The target is a CBM6 domain-containing protein from Streptomyces, possibly a single domain of it: MNTRADFRMIRFNQRIGARTPPSGFVAGSSRYVGTETTAEEFEIDTAPVGDGYLVMQVYGVNFTGHRVLINGRDLPDFDIAAGPQGQVLWQTWMDPIEEGILKQGSNTIQIQHGTTSSRRVDNFIVRDVVVHWREAADGGTQDGGDAQNQW

The starting design is a minibinder of 94 residues: GEKELIKFAKKLPKGVLKYIEYIIDEDGKVVLEKIEDYYVILAIPKDEKKRALVFVFKDGNLVNQFIVNRKIFKNYEELLENVIKVTKAMEKSQ

Here is the predicted structure of the unmutated complex.
Amino acid sequence: MNTRADFRMIRFNQRIGARTPPSGFVAGSSRYVGTETTAEEFEIDTAPVGDGYLVMQVYGVNFTGHRVLINGRDLPDFDIAAGPQGQVLWQTWMDPIEEGILKQGSNTIQIQHGTTSSRRVDNFIVRDVVVHWREAADGGTQDGGDAQNQW
Amino acid sequence: GEKELIKFAKKLPKGVLKYIEYIIDEDGKVVLEKIEDYYVILAIPKDEKKRALVFVFKDGNLVNQFIVNRKIFKNYEELLENVIKVTKAMEKSQ
Repeated sequence: MNTRADFRMIRFNQRIGARTPPSGFVAGSSRYVGTETTAEEFEIDTAPVGDGYLVMQVYGVNFTGHRVLINGRDLPDFDIAAGPQGQVLWQTWMDPIEEGILKQGSNTIQIQHGTTSSRRVDNFIVRDVVVHWREAADGGTQDGGDAQNQW
Repeated sequence: GEKELIKFAKKLPKGVLKYIEYIIDEDGKVVLEKIEDYYVILAIPKDEKKRALVFVFKDGNLVNQFIVNRKIFKNYEELLENVIKVTKAMEKSQ
């Protein structure tokens, strides 16, 4: 199947965590939102086909287990964590959005602080988020020979 | 090539350099590309279950660090195209 890529950018700039961030945390112009972002709406004009992927810019994440919700559904493969450098840096995560999660028309996306009974509050900012999907292109049939992953 | 990577490595932030050394020591793959006015370092762990890292530099500064699930893209050329596109989009909004 011939497909083309499209995307929407969602600019959260929202800070999750304690009302007063810890020393050394650079909040900038981010809006404090407590334990979850607003649920942001975005439109997809044509039916998505196959998997999409999510790009998420985050700062200050120390713990795993935070949730990304699209259309109220937790993304099964998405997991933000402290980056390999373990530092208070901006990082951009790219993870798949499984087929069937995105839909034609109105979609929502929201990020929530994970919950564990023994964990302290994590403090992080979600800035730019990009939702990528593929959609059908003109009616040519794509060559069915799949190359192996060349990584 | 290797000479260019070594020369560029002298300018890298310590955390980036340490990660690159780790990937090389574990028989991973490190790719350096110049795309337009960006220098891009792609670090690919040998363990296919681990995420790839892409460090994007402009004017000697680290402007983005991507942590990439390898299932998204067929090959690293497709990955790098998308990394640059996203970086440009994010820069316009800044």

The site centres on an exposed target strand running from Gln91 to Pro96, to which the binder's fourth strand pairs through backbone hydrogen bonds. The binder's third helix lies across the neighbouring sheet, near target Tyr53, Val55 and Gln57, and its second helix faces the loop around target Pro84. The target's last residue, Trp151, rests among several binder side chains. Every structure here, and every gain, loss or tie, is computed rather than measured.

We begin with G15E, M90F and S93A. Gly15, in the second helix, grazes target Gln85. In the third helix, Met90 lies against target Gln57 and Asp128, and Ser93 hydrogen-bonds to target Arg11. Predicted binding improves, and this design becomes the current lead.

Phe90 spreads over target Met9, Val55, Gln57, Thr92, Asp128 and Val130, while Ala93 meets Met9 and bonds to Arg11 through its backbone. Glu15 still only grazes Gln85. A broad ring covering a partly nonpolar patch is a plausible explanation, though the three replacements share the credit.

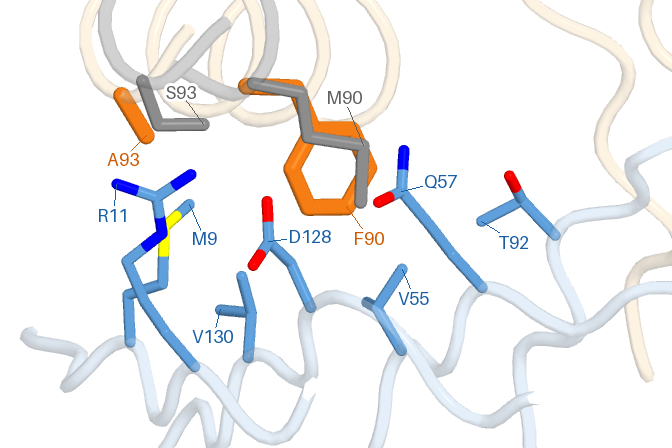
M90F and S93A near target Met9, Arg11, Val55 and Val130, with old side chains gray, new ones orange and target residues blue. In every panel, a dashed line is a polar contact in that particular model; the text follows the consensus of the predictions, so the two can differ.

The next design combines I44F, F55L, E78V and F90H. Ile44, in the second strand, rests on target Trp151, and Phe90 covers the sheet patch. Binder Phe55 has no lasting contact, and Glu78 brushes target Gly144. In the model, binding appears unaffected, so the lead stands.

The pose shifts and Phe44 loses Trp151. His90 touches only target Gln57 and Thr92, hydrogen-bonding to the former. That bond, and new contacts around target Pro84 and Leu89, may offset the lost packing.

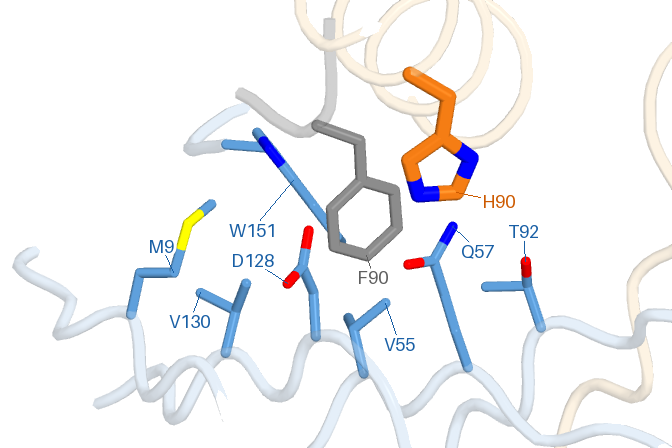
F90H beside target Met9, Val55, Gln57, Thr92 and Val130.

Now take E15R, N69M, F73L and F90R. Glu15 skims target Gln85, and Phe90 sits on the sheet. In the loop after the fourth strand, Asn69 hydrogen-bonds to target Met94 and Asp95, and Phe73 leans on target Tyr53 and Met94. With these in place, predicted binding falls sharply, and the design is dropped.

The model finds no reliable pose, so there are no new contacts to read. Placing a charge on a partly nonpolar patch and removing Asn69's polar side chain are both suspects.

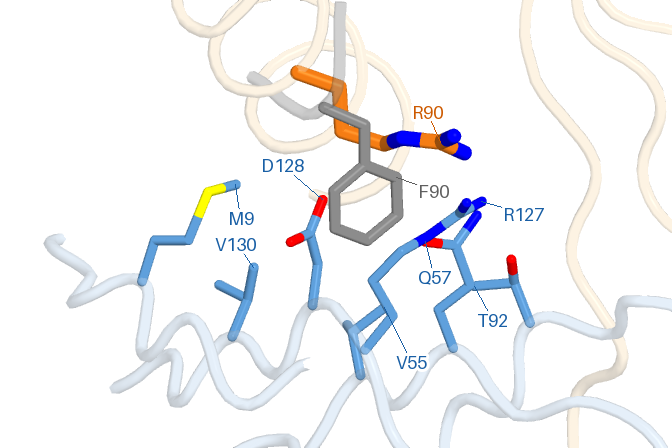
F90R with target Met9, Val55, Gln57, Arg127 and Val130.

V16F changes a second-helix valine that has no stable contact with the target. Carrying it, the binder is predicted to bind better than the current lead, and it takes over.

Phe16 reaches target Gln91, while binder Glu15 settles against target Pro84 and binder Gln65 against target Trp90. Binder Tyr76 loses its hydrogen bonds to target Asn149. This gain belongs to a single replacement, probably because the longer side chain spans a gap that valine leaves open.

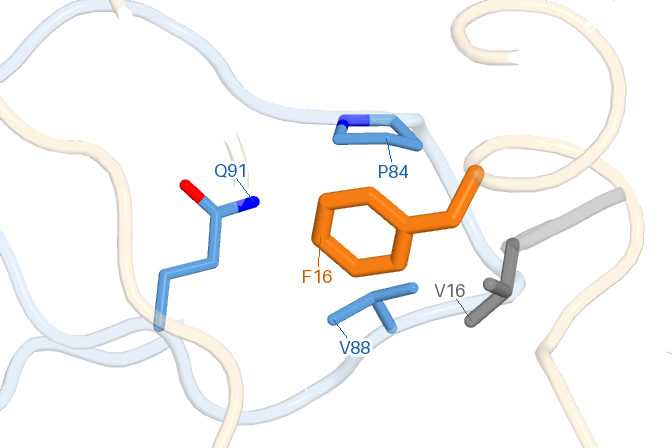
V16F near target Pro84, Val88 and Gln91, with the old binder laid onto the new pose.

Consider Q65I, I67V, Y76P and A89L. Gln65 and Ile67 belong to the pairing strand: the first packs against target Trp90 and bonds to its backbone, and the second touches target Gln91 and Trp93. In the third helix, Tyr76 meets target Trp151 and Ala89 meets target Phe7. Computed binding improves, and all four are carried forward in a new lead.

The strand keeps its backbone bonds but gives up side-chain contact with Trp90 and Gln91. Pro76 and Leu89 keep their predecessors' partners. The contacts do not explain the gain, although isoleucine suits strands, proline suits the start of a helix, and leucine offers Phe7 more nonpolar surface.

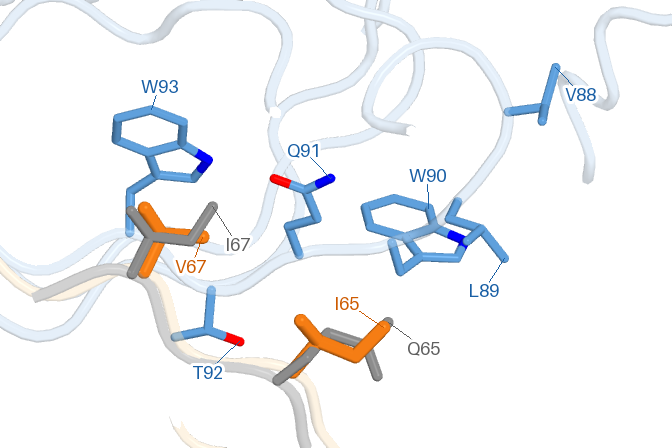
I67V and Q65I along the target stretch from Val88 to Trp93.

N75D alters a loop asparagine that just reaches target Trp151. In its presence, modelled binding appears unaffected, and the lead is retained.

Asp75 brushes target Gln150 and Trp151, and a few contacts elsewhere lapse. The position seems too peripheral for the added charge to matter.

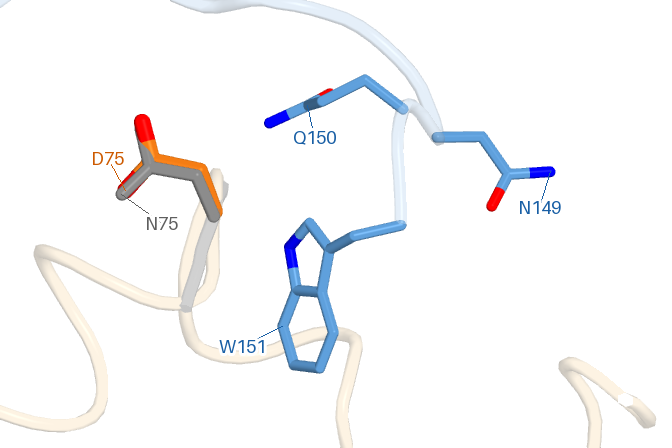
N75D near target Asn149, Gln150 and Trp151.

Y22K replaces a second-helix tyrosine that makes no persistent target contact. With it in place, predicted binding stays level, and the replacement is not kept.

Lys22 also stays clear of the target, which probably explains why so different a side chain is tolerated.

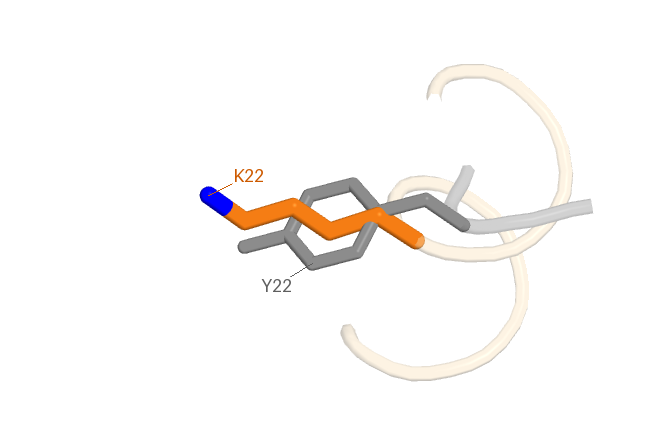
Y22K, with no target residue close enough to draw.

In the third strand, A52V enlarges an alanine lying against target Trp151. The resulting binder is unchanged in predicted binding relative to the current lead, which stays.

Val52 touches the same tryptophan and finds no new partner. The extra bulk apparently fits without adding anything useful.

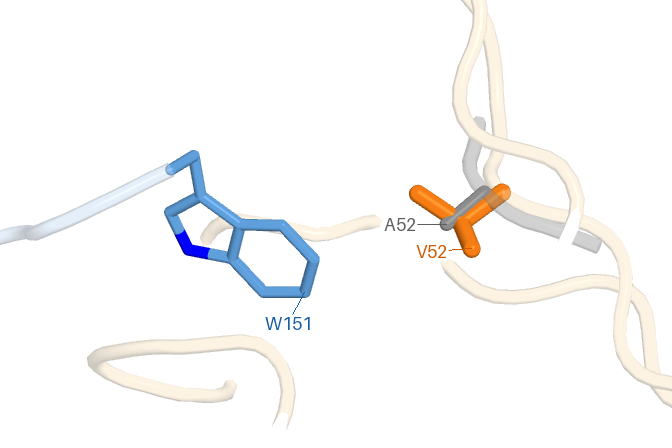
A52V beside target Trp151.

Another design brings together E15N, I65Q, P76R and F90M. Glu15 now lies against target Pro84 and Gln85, Ile65 pairs with target Thr92, Pro76 rests on target Trp151, and Phe90 covers the sheet patch. Predicted binding deteriorates, and the design is set aside.

Met90 retains only target Gln57, and Arg76 hardly reaches the target's tail. Asn15 keeps Pro84, and Gln65 regains its bond to target Trp90. Lost nonpolar packing is a likely cost, but position 90 cannot be blamed alone, since histidine also covers less there and appears in a tie.

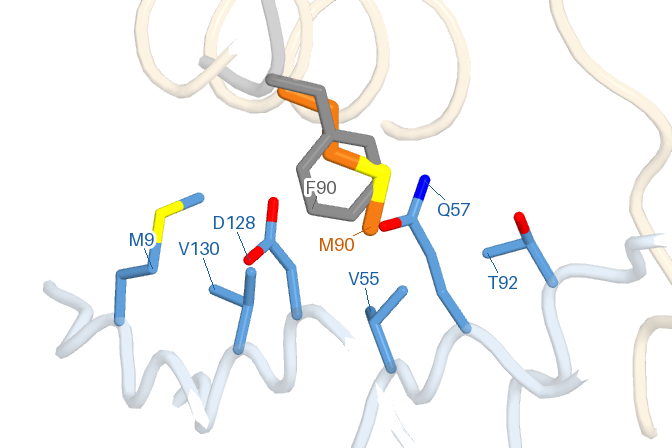
F90M against target Met9, Val55, Gln57, Thr92 and Val130.

Next come V40L, V67I, F73Y and A93E. Val40 stays out of the interface, and Val67 touches target Trp93. Phe73 lies on target Tyr53 and Met94, while Ala93 meets target Met9 and Arg11. In the prediction, binding appears greatly diminished, so none is kept.

Leu40 remains out of contact, Ile67 regains target Gln91, and Glu93 forms a salt bridge with Arg11. Tyr73, however, leaves Tyr53 and Met94 for target Trp151, and several other contacts with that tryptophan vanish. Perhaps the added hydroxyl fits poorly in the nonpolar spot. Both designs that replace Phe73 fare much worse, though neither isolates it.

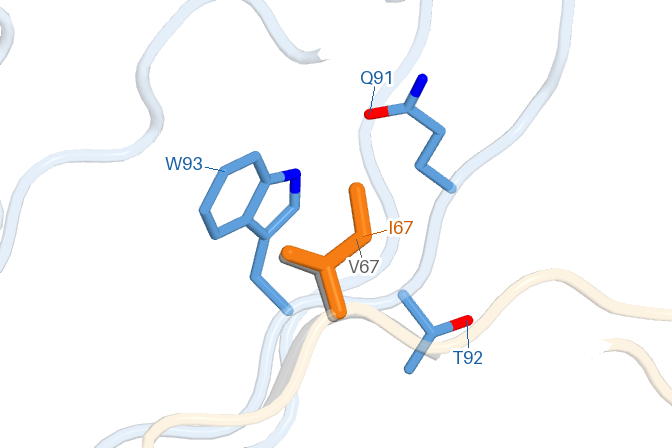
V67I beside target Gln91, Thr92 and Trp93.

We turn to F16L, I72T and A93S. In the current lead, Phe16 contacts target Pro84, Gln85, Leu89 and Gln91. Ile72, in the loop, sits among target Tyr53, Met94, Asp95 and Pro96, and Ala93 touches target Met9 and Arg11. Carrying these, the binder is impaired in predicted binding, and the lead holds.

Leu16 keeps only Pro84, Thr72 loses Met94, and Ser93 trades the bond to Arg11 for one to target Asp128. Packing around target Trp151 thins as well. A smaller, more polar residue at 72 plausibly covers Met94 less well, but the causes are entangled.

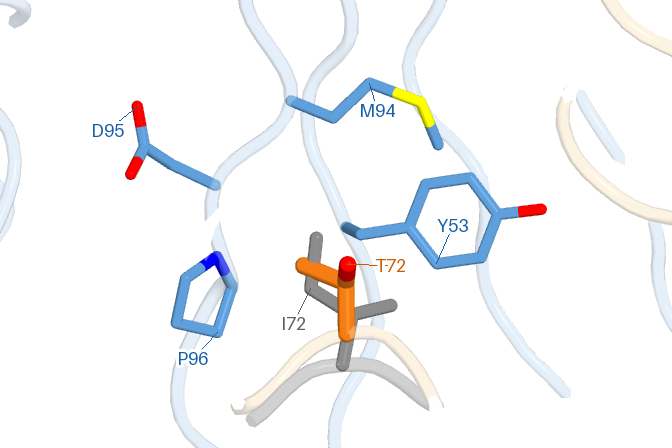
I72T among target Tyr53, Met94, Asp95 and Pro96.

Now consider F16V, Y19F, E48L and P76F. Phe16 lies along the target's Pro84 loop, which Tyr19 only skims. Glu48, in a binder loop, brushes target Gln150 and Trp151, and Pro76 rests on the latter. With these in place, computed binding stays level, leaving the lead as it is.

Val16 scarcely reaches target Leu89, but binder Phe19 and Leu53 now contact Pro84. Leu48 meets Gln150, and Phe76 keeps Trp151. Since Phe16 outperforms valine when changed alone, these other contacts may be compensating.

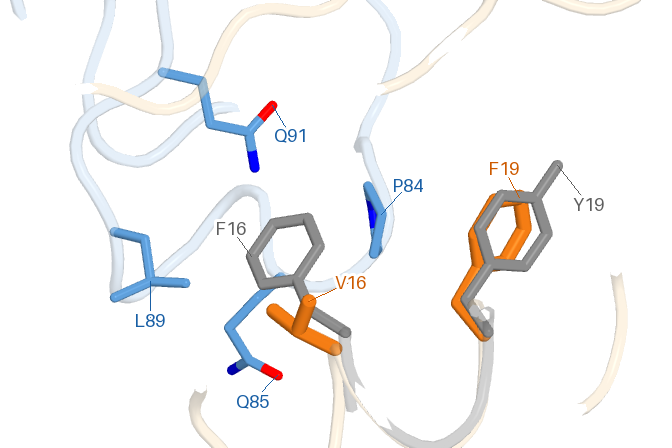
F16V and Y19F near target Pro84, Gln85, Leu89 and Gln91.

Another combination is F16M, E48T and I65T. Phe16 spans target Pro84 to Gln91, Glu48 skims the target's tail, and Ile65 pairs with target Thr92. Predicted binding remains comparable, and the lead is unchanged.

Met16 only grazes Gln91, Thr48 meets target Gln150, and Thr65 preserves the pairing, as expected for a bond made by the backbone. The contacts leave unclear why losing the ring costs so little.

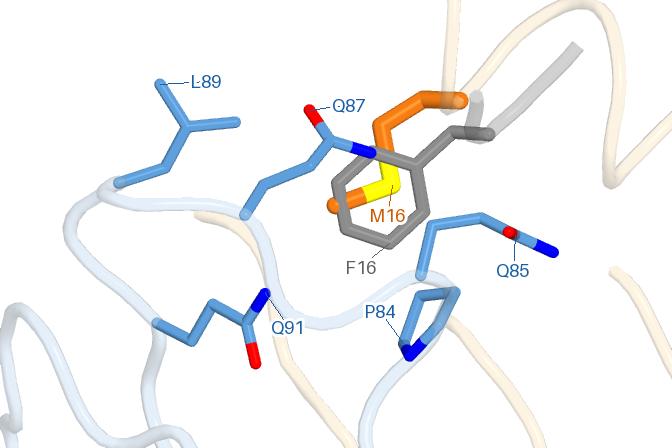
F16M facing target Pro84, Gln85, Leu89 and Gln91.

Take F16Y, Y19T, I65M and L79A. Phe16 packs against the target's Pro84 loop, with Tyr19 at its fringe. Ile65 pairs with target Thr92, and Leu79, in the third helix, touches target Trp151. In their presence, modelled binding appears unaffected, and they are not adopted.

Tyr16 keeps target Pro84 and Leu89 and hydrogen-bonds to Gln91, while Thr19 loses contact. Met65 keeps the pairing and touches Gln91, and Ala79 still meets Trp151. Tyrosine seems able to do much the same job as phenylalanine here.

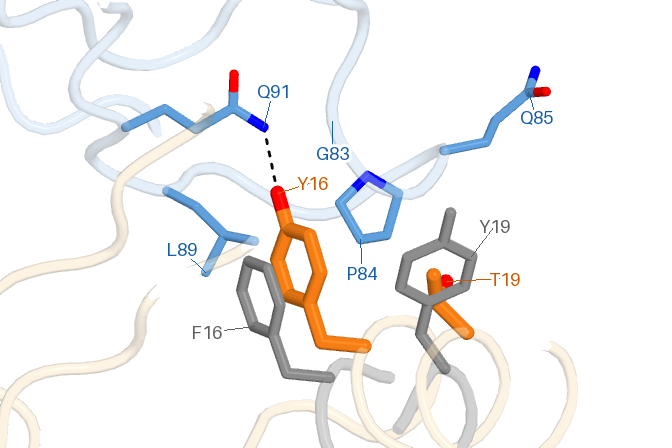
F16Y and Y19T near target Gly83, Pro84, Leu89 and Gln91.

Consider E48Q, P76L and N82Y. Glu48 and Pro76 both lie by target Trp151, and Asn82, in the third helix, hydrogen-bonds to target Tyr53. With these in place, predicted binding falls steeply, and the design is discarded.

Gln48 bonds to the backbone of Trp151, and Leu76 packs against that residue. Tyr82 touches target Tyr53, Val55, Met94 and His132, bonding to His132 instead of Tyr53. Meanwhile binder Phe73 loses Tyr53 and binder Val86 loses Val55. The large ring probably crowds out its neighbours, although it is not tested alone.

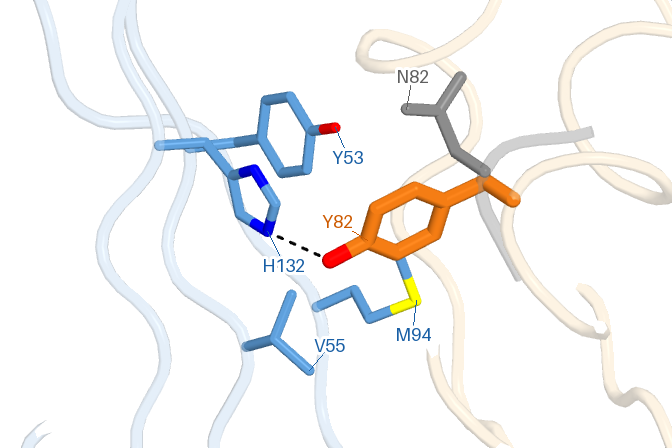
N82Y among target Tyr53, Val55, Met94 and His132.

The best design overall carries G15E, V16F, Q65I, I67V, Y76P, A89L, M90F and S93A. It has a confidently modelled interface and is predicted to bind far better than the start.

Its sequence is: GEKELIKFAKKLPKEFLKYIEYIIDEDGKVVLEKIEDYYVILAIPKDEKKRALVFVFKDGNLVNIFVVNRKIFKNPEELLENVIKVTKLFEKAQ

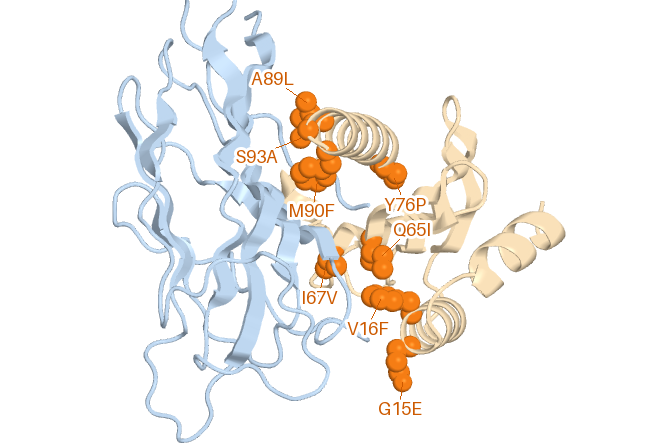
The whole final complex, target pale blue and binder pale orange, with side chains that differ from the start as orange spheres.

For this target, the predictions favor a binder strand whose backbone, at positions 65, 67 and 69, pairs with target Thr92 and Met94. The side chain at 65 can vary. Around target Tyr53 and Met94, they favor nonpolar Ile72 and Phe73, with a compact hydrogen-bonding Asn82 alongside. On either flank they favor a ring: Phe90 over target Met9, Val55 and Val130, and phenylalanine or tyrosine at 16, toward target Pro84 and Gln91. Of these, only Phe16 is shown to help on its own, and smaller residues there can tie in combination.

Binder positions 22, 52 and 75 tolerate the replacements tried without predicted gain. The changes to avoid, all judged from combined replacements, are arginine at 90, bulk at 82, a small polar residue at 72 and loss of Phe73. A new salt bridge or hydrogen bond is no assurance of better predicted binding when established packing is lost with it.